# Computed mutational analysis of an antibody Fv against the adaptor protein ClpS

## Target surface and starting design

The binder covers a continuous face of ClpS from a Chlorobiota bacterium, formed by a polar loop and the helices that flank it. ClpS is an adaptor that delivers proteins to the Clp protease for degradation. The binder is an antibody Fv, with a heavy (VH) and a light (VL) variable domain. All structures and outcomes below are predictions from a structural model; they are plausible, but none has been tested by experiment.

Target, ClpS: MFLMHSTEQAPDILEIYEIETVDSQNANGNGNVILFNDDYHTFDDVIVQILKATHCSIQKAEQYTWEVHNNGKSNVFQGSIVDCLFVSAVLEEIDLKTHIEY

Starting design: VH: EVQLVESGGGVVQPGGSLRLSCAASGFISSKDSMHWVRQAPGKGLEWVSVIRLRFDSKYYADSVKGRFSISRDDSKNSLYLQMNSLRTEDTALYYCAKANDDSRISIGNYSYPMDVWGQGTTVTVSS VL: QSVLTQPPSASGTPGQRVTISCSGSSSNIGSNAVNWYQQLPGTAPKLLIYSNNKRPSGVPDRFSGSKSGTSASLAISGLQSEDEADYYCAAVEAPFTLVFGGGTKLTVL

A model of the two together, with the target as the first chain:
Amino acid sequence: MFLMHSTEQAPDILEIYEIETVDSQNANGNGNVILFNDDYHTFDDVIVQILKATHCSIQKAEQYTWEVHNNGKSNVFQGSIVDCLFVSAVLEEIDLKTHIEY
Amino acid sequence: EVQLVESGGGVVQPGGSLRLSCAASGFISSKDSMHWVRQAPGKGLEWVSVIRLRFDSKYYADSVKGRFSISRDDSKNSLYLQMNSLRTEDTALYYCAKANDDSRISIGNYSYPMDVWGQGTTVTVSS
Amino acid sequence: QSVLTQPPSASGTPGQRVTISCSGSSSNIGSNAVNWYQQLPGTAPKLLIYSNNKRPSGVPDRFSGSKSGTSASLAISGLQSEDEADYYCAAVEAPFTLVFGGGTKLTVL
Repeated sequence: MFLMHSTEQAPDILEIYEIETVDSQNANGNGNVILFNDDYHTFDDVIVQILKATHCSIQKAEQYTWEVHNNGKSNVFQGSIVDCLFVSAVLEEIDLKTHIEY
Repeated sequence: EVQLVESGGGVVQPGGSLRLSCAASGFISSKDSMHWVRQAPGKGLEWVSVIRLRFDSKYYADSVKGRFSISRDDSKNSLYLQMNSLRTEDTALYYCAKANDDSRISIGNYSYPMDVWGQGTTVTVSS
Repeated sequence: QSVLTQPPSASGTPGQRVTISCSGSSSNIGSNAVNWYQQLPGTAPKLLIYSNNKRPSGVPDRFSGSKSGTSASLAISGLQSEDEADYYCAAVEAPFTLVFGGGTKLTVL
């Protein structure tokens, strides 16, 4: 329900409310962060950024990086939409390409 | 310039244990990987193990998994291979090698360019 | 058996061009770069070609490498007697393991 058609409130506030509502409905982690391959980053660049974004084990980060290399993509995180947005933002700090599946 | 010198080879019985050492002189970067490669008498090269120094991550050939353990001691600039439950097929000359591990993520690019090798140390496993 | 397949031997006369094949799979050569090593009798291996087709400093330009699909090839043009050696291809298999070819003994006639 959108309360703000007649006010000066920014669309971002409505988007935040919609995001929070969807997130509460999916608190058990139906979101997925998909990481894609590119021609620029080294294996170690990708591994470091996955560790920073997801706090997974080094073994998992290495596995995901090989999946990206071999398959062109990897599902590197499952969680709430809010957590997926955070993970995606950290991965994209170094211009890695991501997509959130919901 | 990096030089590598292996030691600790010898003769052991099947089921025995042995620890190989690889002493490095010169600078080893955290971006490097260190490898053990063996060569049975009259045979080809067989990769044994790697330690990726930046993450301390370790990988092994299927033929040695569960029996061999790679490790390092940065204070001694040294690499080790602990070999347990030795079999006659482990008889070989064991080389230590260094690779620069800077491969790109794009498909078709990853390799271990092992550009520094030691002279090897001989392990003989016999009854 | 070696995961990467090389002919066990090759030969040529001085001045000829010789090629050495290396056949693998999608999990090694198909996904990753190929390196080549030269092993002269009684010595440690030496990196000859890396990243499919690049030469380290000090390797003559008569050595060249190529890769197509799941196969790689080392070519030696202008064959010389000092090229008599064993040659090995190598490639990574995920996650971070390595496989060598069985090796090719090159004889210069």

Residues are numbered sequentially along each chain. On the target, the loop Asn37–Thr42 leads into a helix carrying Phe43, Asp44, Val46, Ile47, Val48 and Leu51. Ile58, Glu62, Thr65, Trp66, Val68 and His69 line the neighbouring helical surface.

In the starting model, CDR-H2 of VH covers the acidic and greasy part of this face. Arg52 forms salt bridges with target Asp44 and Glu62, Phe55 packs among Asp44, Ile47, Val48, Leu51 and Ile58, and Tyr59 packs on and hydrogen-bonds to Glu62. CDR-H3 follows the loop, with Ile105 near Phe43 and Val46. Tyr110 of VH and the VL residues Asn32, Val92, Ala94, Pro95 and Phe96 surround target Trp66.

## VH R54D + S106A

This variant was predicted to bind far worse than the starting design, which remained the current lead. Arg54 in CDR-H2 had only grazed Asp44 and Val48; Asp54 placed a negative charge close to Asp44. In CDR-H3, Ala106 kept its backbone bond to Asp38 and its packing on Asp39 but lost a backbone bond to His69. Repulsion between like charges is a likely contributor, though the two mutations were not separated.

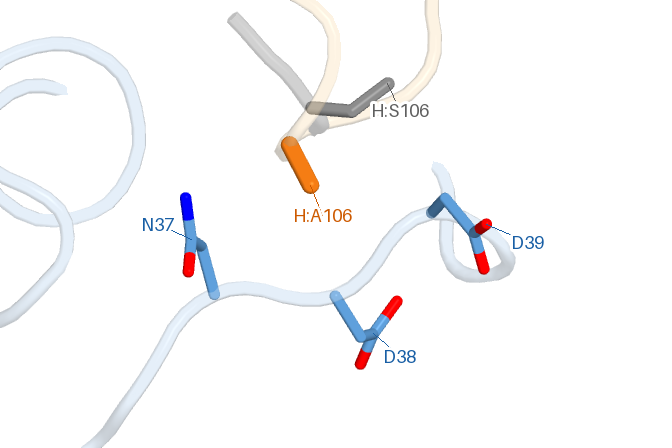
VH S106A beside target Asn37, Asp38 and Asp39, with the old side chain gray, the new one orange and the target blue. Dashes in these pictures mark polar contacts in a single prediction; the discussion ignores those that don't recur across predictions.

## VH D101F + R104F

The modelled interface neither improved nor deteriorated appreciably, and the current lead was kept. Asp101 had sat near Asp44 with the same charge, whereas Phe101 made no steady contact. Arg104 had hydrogen-bonded through its side chain to the backbone of Tyr40; Phe104 instead packed on Tyr40, His41 and Thr42. New packing may have offset the lost polar contact.

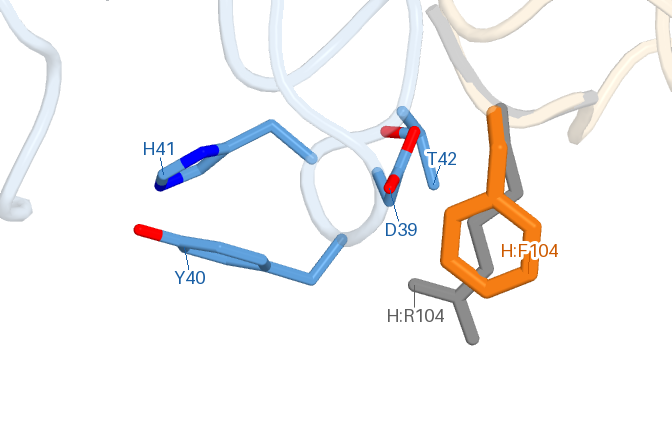
VH R104F beside target Asp39, Tyr40, His41 and Thr42.

## VH N109G + Y110F + VL P95V

Predicted affinity was higher, and this variant became the current lead. Phe110 in CDR-H3 kept the packing of Tyr110 on Phe43 and Trp66 without the hydroxyl. Gly109, like Asn109, only brushed His69. In CDR-L3, Val95 still packed on Trp66 but lost the backbone bond that Pro95 had made to it. The listed contacts do not explain the gain, which belongs to the three mutations together.

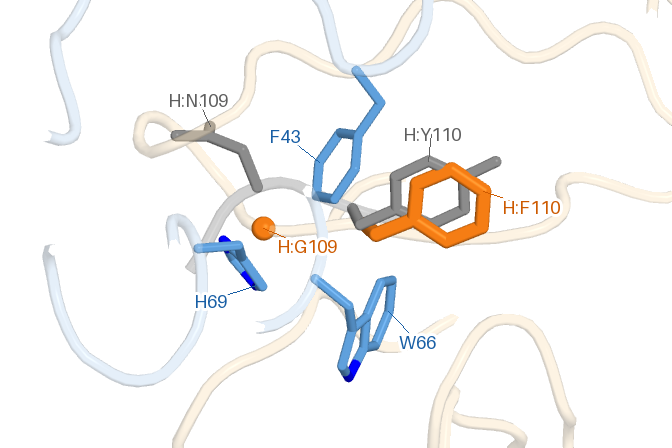
VH Y110F and N109G beside target Phe43, Trp66 and His69.

## VH D102N + I105L + VL S31I

This variant ranked level with the current lead and was not adopted. Asn102 grazed Thr42 just as Asp102 had. Leu105 held Asn37, Phe43 and Val46 and its backbone bonds to His41 and His69, but gave up the packing of Ile105 on Thr65, Val68 and His69. In CDR-L1, Ile31 retained the backbone bond to His69 and added packing on Asn70. These small gains and losses may have cancelled.

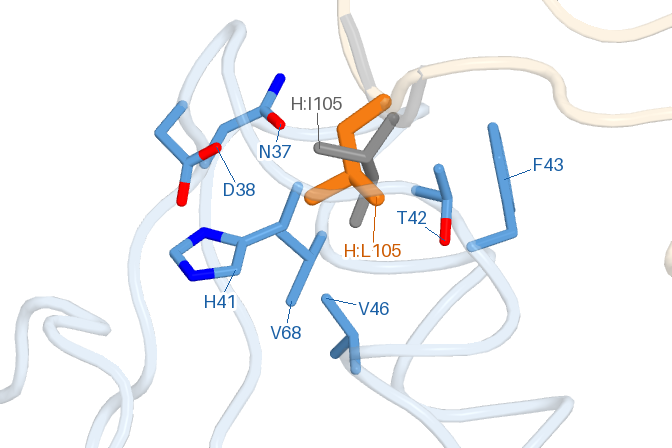
VH I105L beside target residues from Asn37 to Val46, and Val68.

## VL A94F + F96L

By the score this variant was inferior, so the current lead stood. Both residues lie in CDR-L3. Phe94 touched Trp66 no more firmly than Ala94 had. Phe96 had packed on Phe43, Ile47, Glu62 and Trp66, while Leu96 retained only Glu62. Loss of a large aromatic side chain from a greasy contact probably contributed.

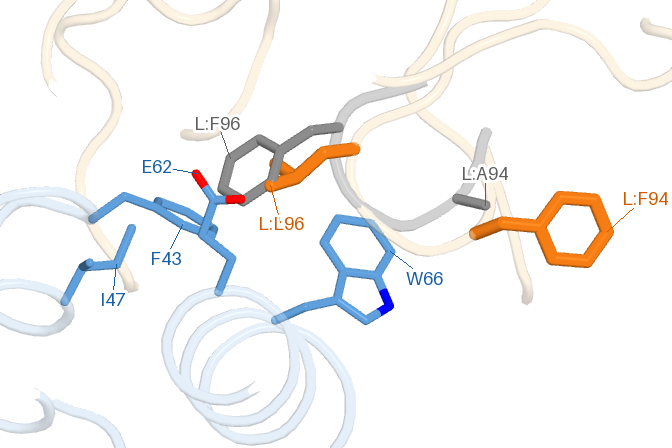
VL F96L and A94F beside target Phe43, Ile47, Glu62 and Trp66.

## VH I105L + P113Y

This variant ranked higher and replaced the current lead. Leu105 packed on Asn37, Thr42, Phe43 and Val46 and kept both backbone bonds, though contacts with Thr65, Val68 and His69 were lost. Neither Pro113 nor Tyr113 touched the target steadily. Elsewhere, the unmutated VH Arg54 gained a salt bridge with Asp44, an opposite-charge contact that may have helped. I105L had brought no gain in its earlier combination, so the improvement cannot be assigned to it.

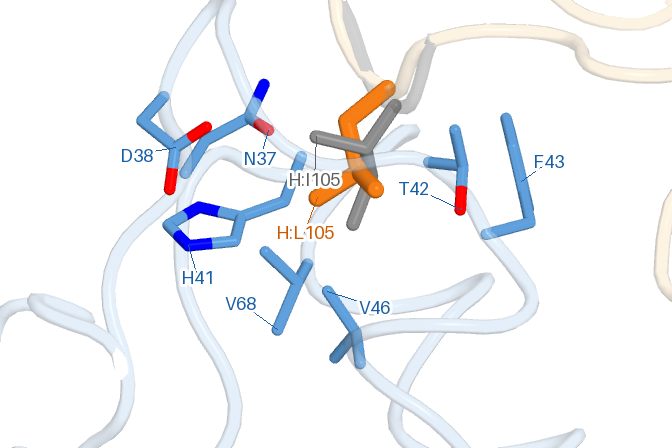
VH I105L beside target residues from Asn37 to Val46, and Val68, in a different background.

## VL N32Q + F96V

The modelled interface deteriorated severely, and the variant was dropped. In CDR-L1, Asn32 had packed on Trp66 and hydrogen-bonded to His69; the longer Gln32 made only loose contact with Trp66, His69 and Asn70. Val96 lost all steady contact, where Phe96 had packed on Ile47, Glu62 and Trp66. The smaller Val96 probably left greasy surface uncovered, but the share of each mutation is unknown.

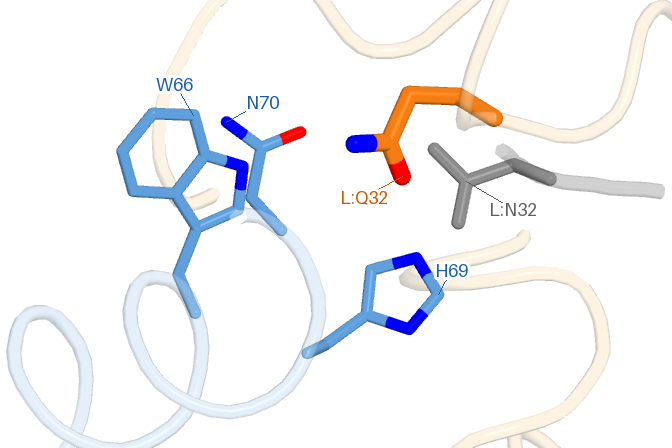
VL N32Q beside target Trp66, His69 and Asn70.

## VH S57R + VL V95P

This variant was predicted to bind worse, and the current lead was retained. Arg57 in CDR-H2 exchanged the hydrogen bond of Ser57 to Glu62 for a salt bridge, with packing on Ile58 and Glu62. Meanwhile, Arg54 lost its salt bridge with Asp44, and Phe55 lost contact with Asp44 and Ile47. Pro95 regained a backbone bond to Trp66 but not the packing of Val95 on Glu62, Gln63 and Trp66. The added charge pair evidently did not compensate for the other changes.

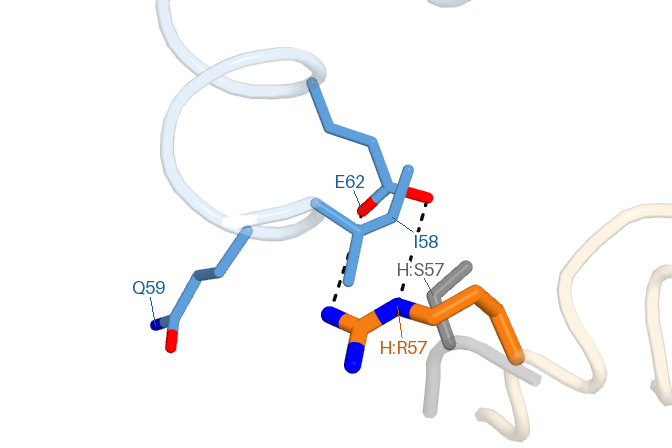
VH S57R beside target Ile58, Gln59 and Glu62.

## VH S106K + F110Y

No meaningful change in rank resulted, and the current lead was unchanged. Ser106 had hydrogen-bonded to Asn37 and to the backbone of Asp38 while packing on Asp39. Lys106 lost those bonds but packed on all three residues, where its positive charge suits the two aspartates. Tyr110 preserved the packing of Phe110 on Phe43 and Trp66.

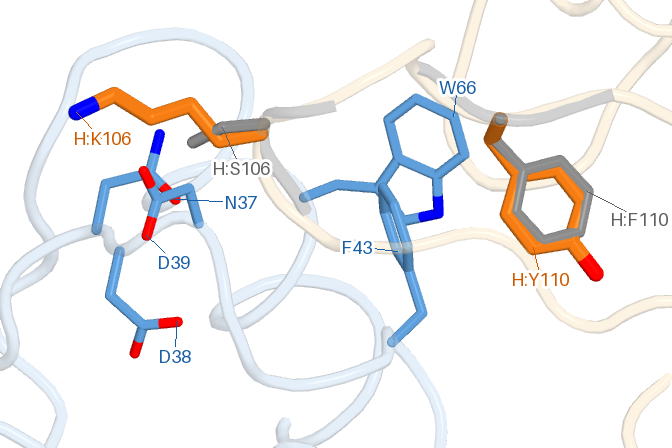
VH S106K and F110Y beside target Asn37, Asp38, Asp39, Phe43 and Trp66.

## VH F55Y + D102G

Predicted affinity was essentially the same, so the current lead remained. Tyr55 kept its packing on Val48, Leu51 and Ile58 but lost Asp44 and Ile47, and the Arg54 salt bridge disappeared. Gly102 grazed Thr42, as Asp102 had. Retaining an aromatic ring at position 55 may have limited the damage.

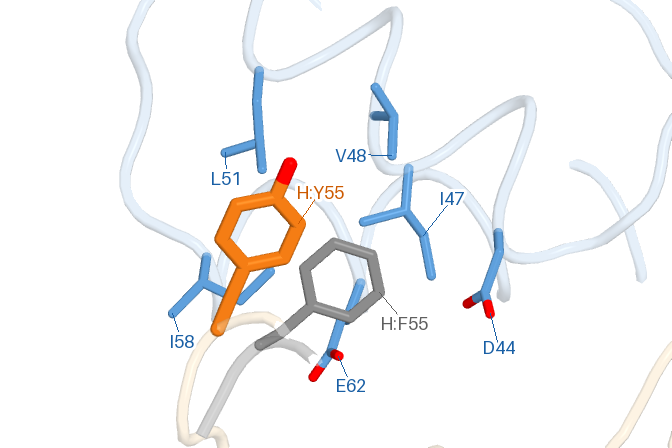
VH F55Y beside target Asp44, Ile47, Val48, Leu51, Ile58 and Glu62.

## VH R54I + F55N + Y59D

This variant ranked far lower and was rejected. In the lead, Arg54 paired with Asp44, Phe55 filled the greasy patch, and Tyr59 engaged Glu62. The model could not place the mutated CDR-H2 reliably, so its new contacts cannot be read. Loss of a positive charge and two aromatic rings, with an acid added near Glu62, is a reasonable explanation for the set as a whole.

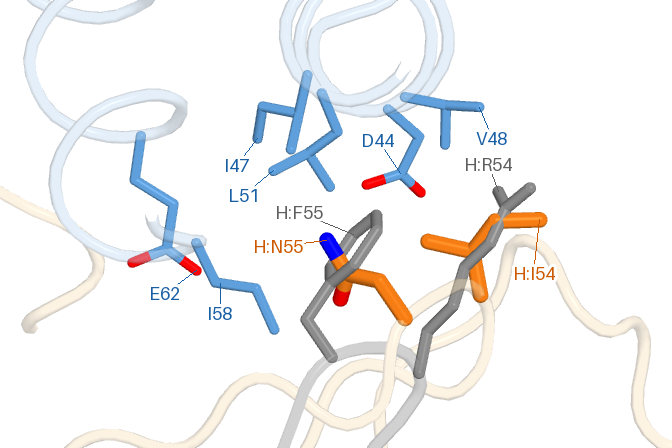
VH F55N and R54I beside target Asp44, Ile47, Val48, Leu51, Ile58 and Glu62.

## VH D56N + D102N

By the score this variant was superior, and it became the current lead. Position 56 in CDR-H2 made no steady contact before or after, and position 102 in CDR-H3 still only brushed Thr42. Arg104 lost its packing on Thr42. Removing two negative charges may suit an acidic target surface, but the contacts do not show this, and two earlier combinations that neutralised Asp102 brought no gain.

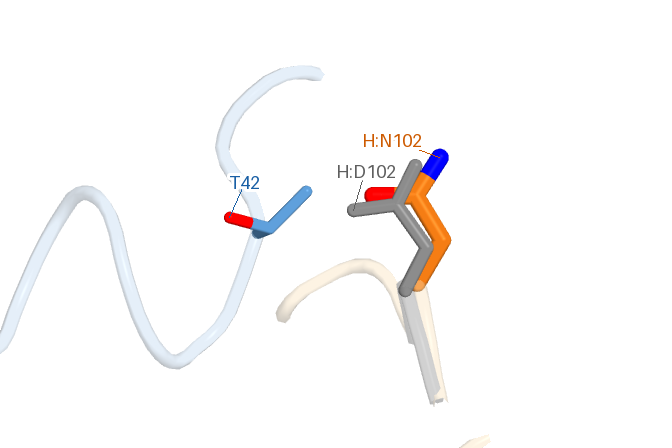
VH D102N beside target Thr42.

## VH Y59D + F110Y

The variant was predicted to bind much worse, leaving the current lead in place. Tyr59 had packed on and hydrogen-bonded to Glu62; Asp59 made no steady contact. Tyr110 again packed on Phe43 and Trp66, as Phe110 had. An acid near Glu62 is the likelier cause, since F110Y had been tolerated beside S106K.

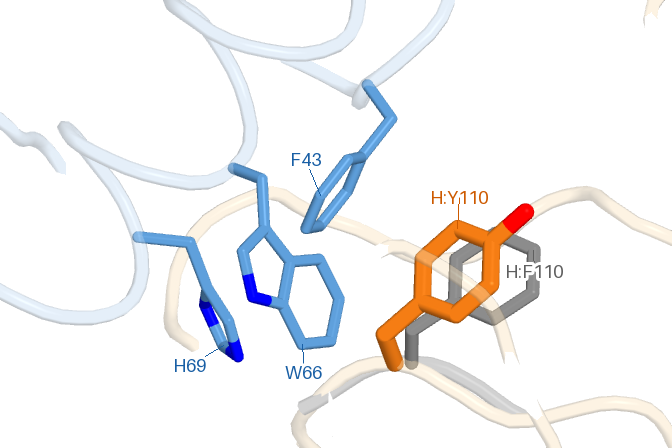
VH F110Y beside target Phe43, Trp66 and His69.

## VH F55L + F110G

The modelled interface was drastically weaker, and the variant was not carried forward. Leu55 packed on Tyr17, Ile47 and Ile58, losing Asp44, Val48 and Leu51. Gly110 left only slight contact with Phe43, Trp66 and His69. Two aromatic side chains were lost at once, which plausibly explains the fall without dividing it between them.

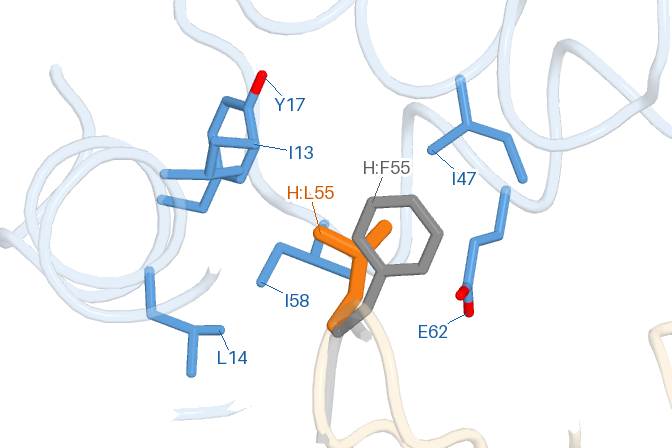
VH F55L beside target Ile13, Leu14, Tyr17, Ile47, Ile58 and Glu62, with the old binder laid onto the new pose.

## VH F110I + VL S31T + N32A

This variant was far inferior by the score, and the current lead was kept. Ile110 packed on Phe43, Trp66 and His69, so contact there persisted without the aromatic ring. Thr31 kept the backbone bond to His69 and gained contacts with Asn70. Ala32, however, lost the packing on Trp66 and the hydrogen bond to His69. Loss of the polar Asn32 side chain may have mattered most, but the mutations were not isolated.

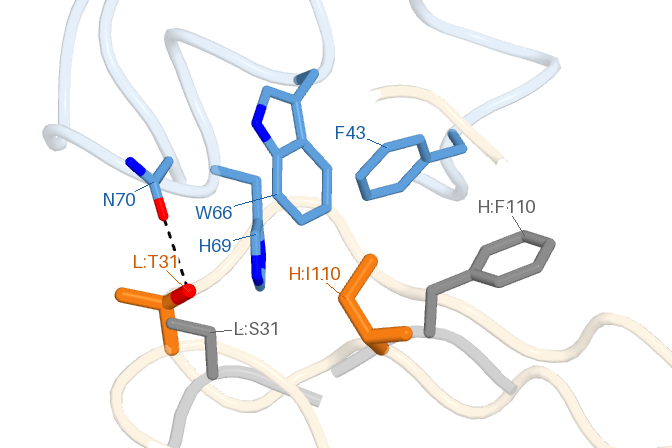
VH F110I and VL S31T beside target Phe43, Trp66, His69 and Asn70.

## VH L105F + S106G

Rank was practically unchanged, and the variant was set aside. Phe105 widened the packing of Leu105 to include Asp38, Thr65 and His69 while keeping the backbone bond to His41. Gly106 gave up packing on Asp39 but formed a backbone bond to Asp38. The larger greasy surface may have been balanced by the loss at position 106.

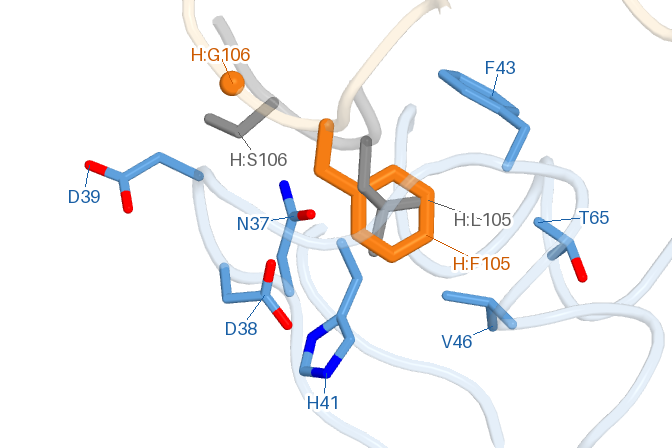
VH L105F and S106G beside target Asn37, Asp38, Asp39, His41, Phe43, Val46 and Thr65.

## VH Y59D + S103T + VL N32S

Predicted binding was far poorer, and the current lead stood. Asp59 again lost every steady contact with Glu62, and Ser32 only grazed Trp66, without the hydrogen bond to His69. Thr103 matched Ser103, keeping its backbone bond to and packing on Phe43. The unfavourable charge at position 59 probably contributed, alongside the loss at VL position 32.

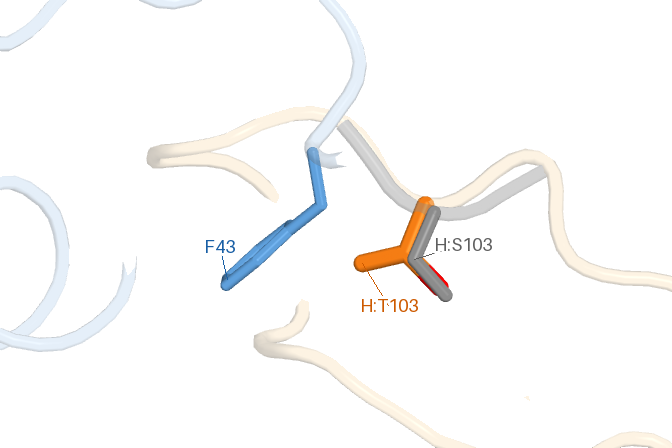
VH S103T beside target Phe43.

## Final design

The best design overall was the lead established by VH D56N + D102N. Relative to the start it carries VH D56N, D102N, I105L, N109G, Y110F and P113Y, and VL P95V. It ranked far higher than the starting design, with a confidently modelled interface.

Final design: VH: EVQLVESGGGVVQPGGSLRLSCAASGFISSKDSMHWVRQAPGKGLEWVSVIRLRFNSKYYADSVKGRFSISRDDSKNSLYLQMNSLRTEDTALYYCAKANDNSRLSIGGFSYYMDVWGQGTTVTVSS VL: QSVLTQPPSASGTPGQRVTISCSGSSSNIGSNAVNWYQQLPGTAPKLLIYSNNKRPSGVPDRFSGSKSGTSASLAISGLQSEDEADYYCAAVEAVFTLVFGGGTKLTVL

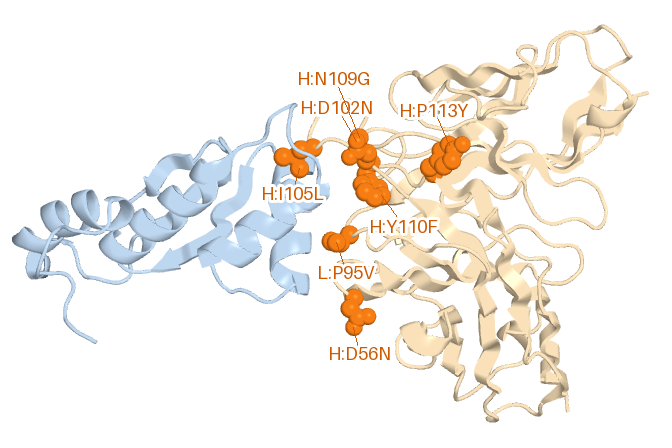
The whole final complex, with the target pale blue, the binder pale orange and the side chains that differ from the start shown as orange spheres.

## What this target wants from a binder

The predictions favor a CDR-H2 that combines positive charge with aromatic surface. VH Tyr59 has the most consistent support: all three variants with Asp there fell far behind, despite different partners. An aromatic residue at VH 55 suits the patch around Ile47, Val48, Leu51 and Ile58; Tyr was tolerated, while Asn and Leu appeared only in poor combinations. Arg52 pairs with Asp44 and Glu62 but was never varied. Acid at VH 54 is best avoided near Asp44.

Around Phe43 and Trp66, the predictions favor Phe or Tyr at VH 110 and Phe at VL 96, although the smaller replacements were always tested with other mutations. Asn at VL 32 also looks valuable: Gln, Ala and Ser all accompanied large losses, but never alone. Val at VL 95 was part of one gain, and its reversal to Pro part of one loss.

Along the loop, the needs look looser. VH 105 accepts Ile, Leu or Phe against Phe43 and Val46, and VH 106 tolerated Lys and Gly in mixed variants. Neutral residues at VH 56 and 102 are reasonable choices, but their benefit was seen only together.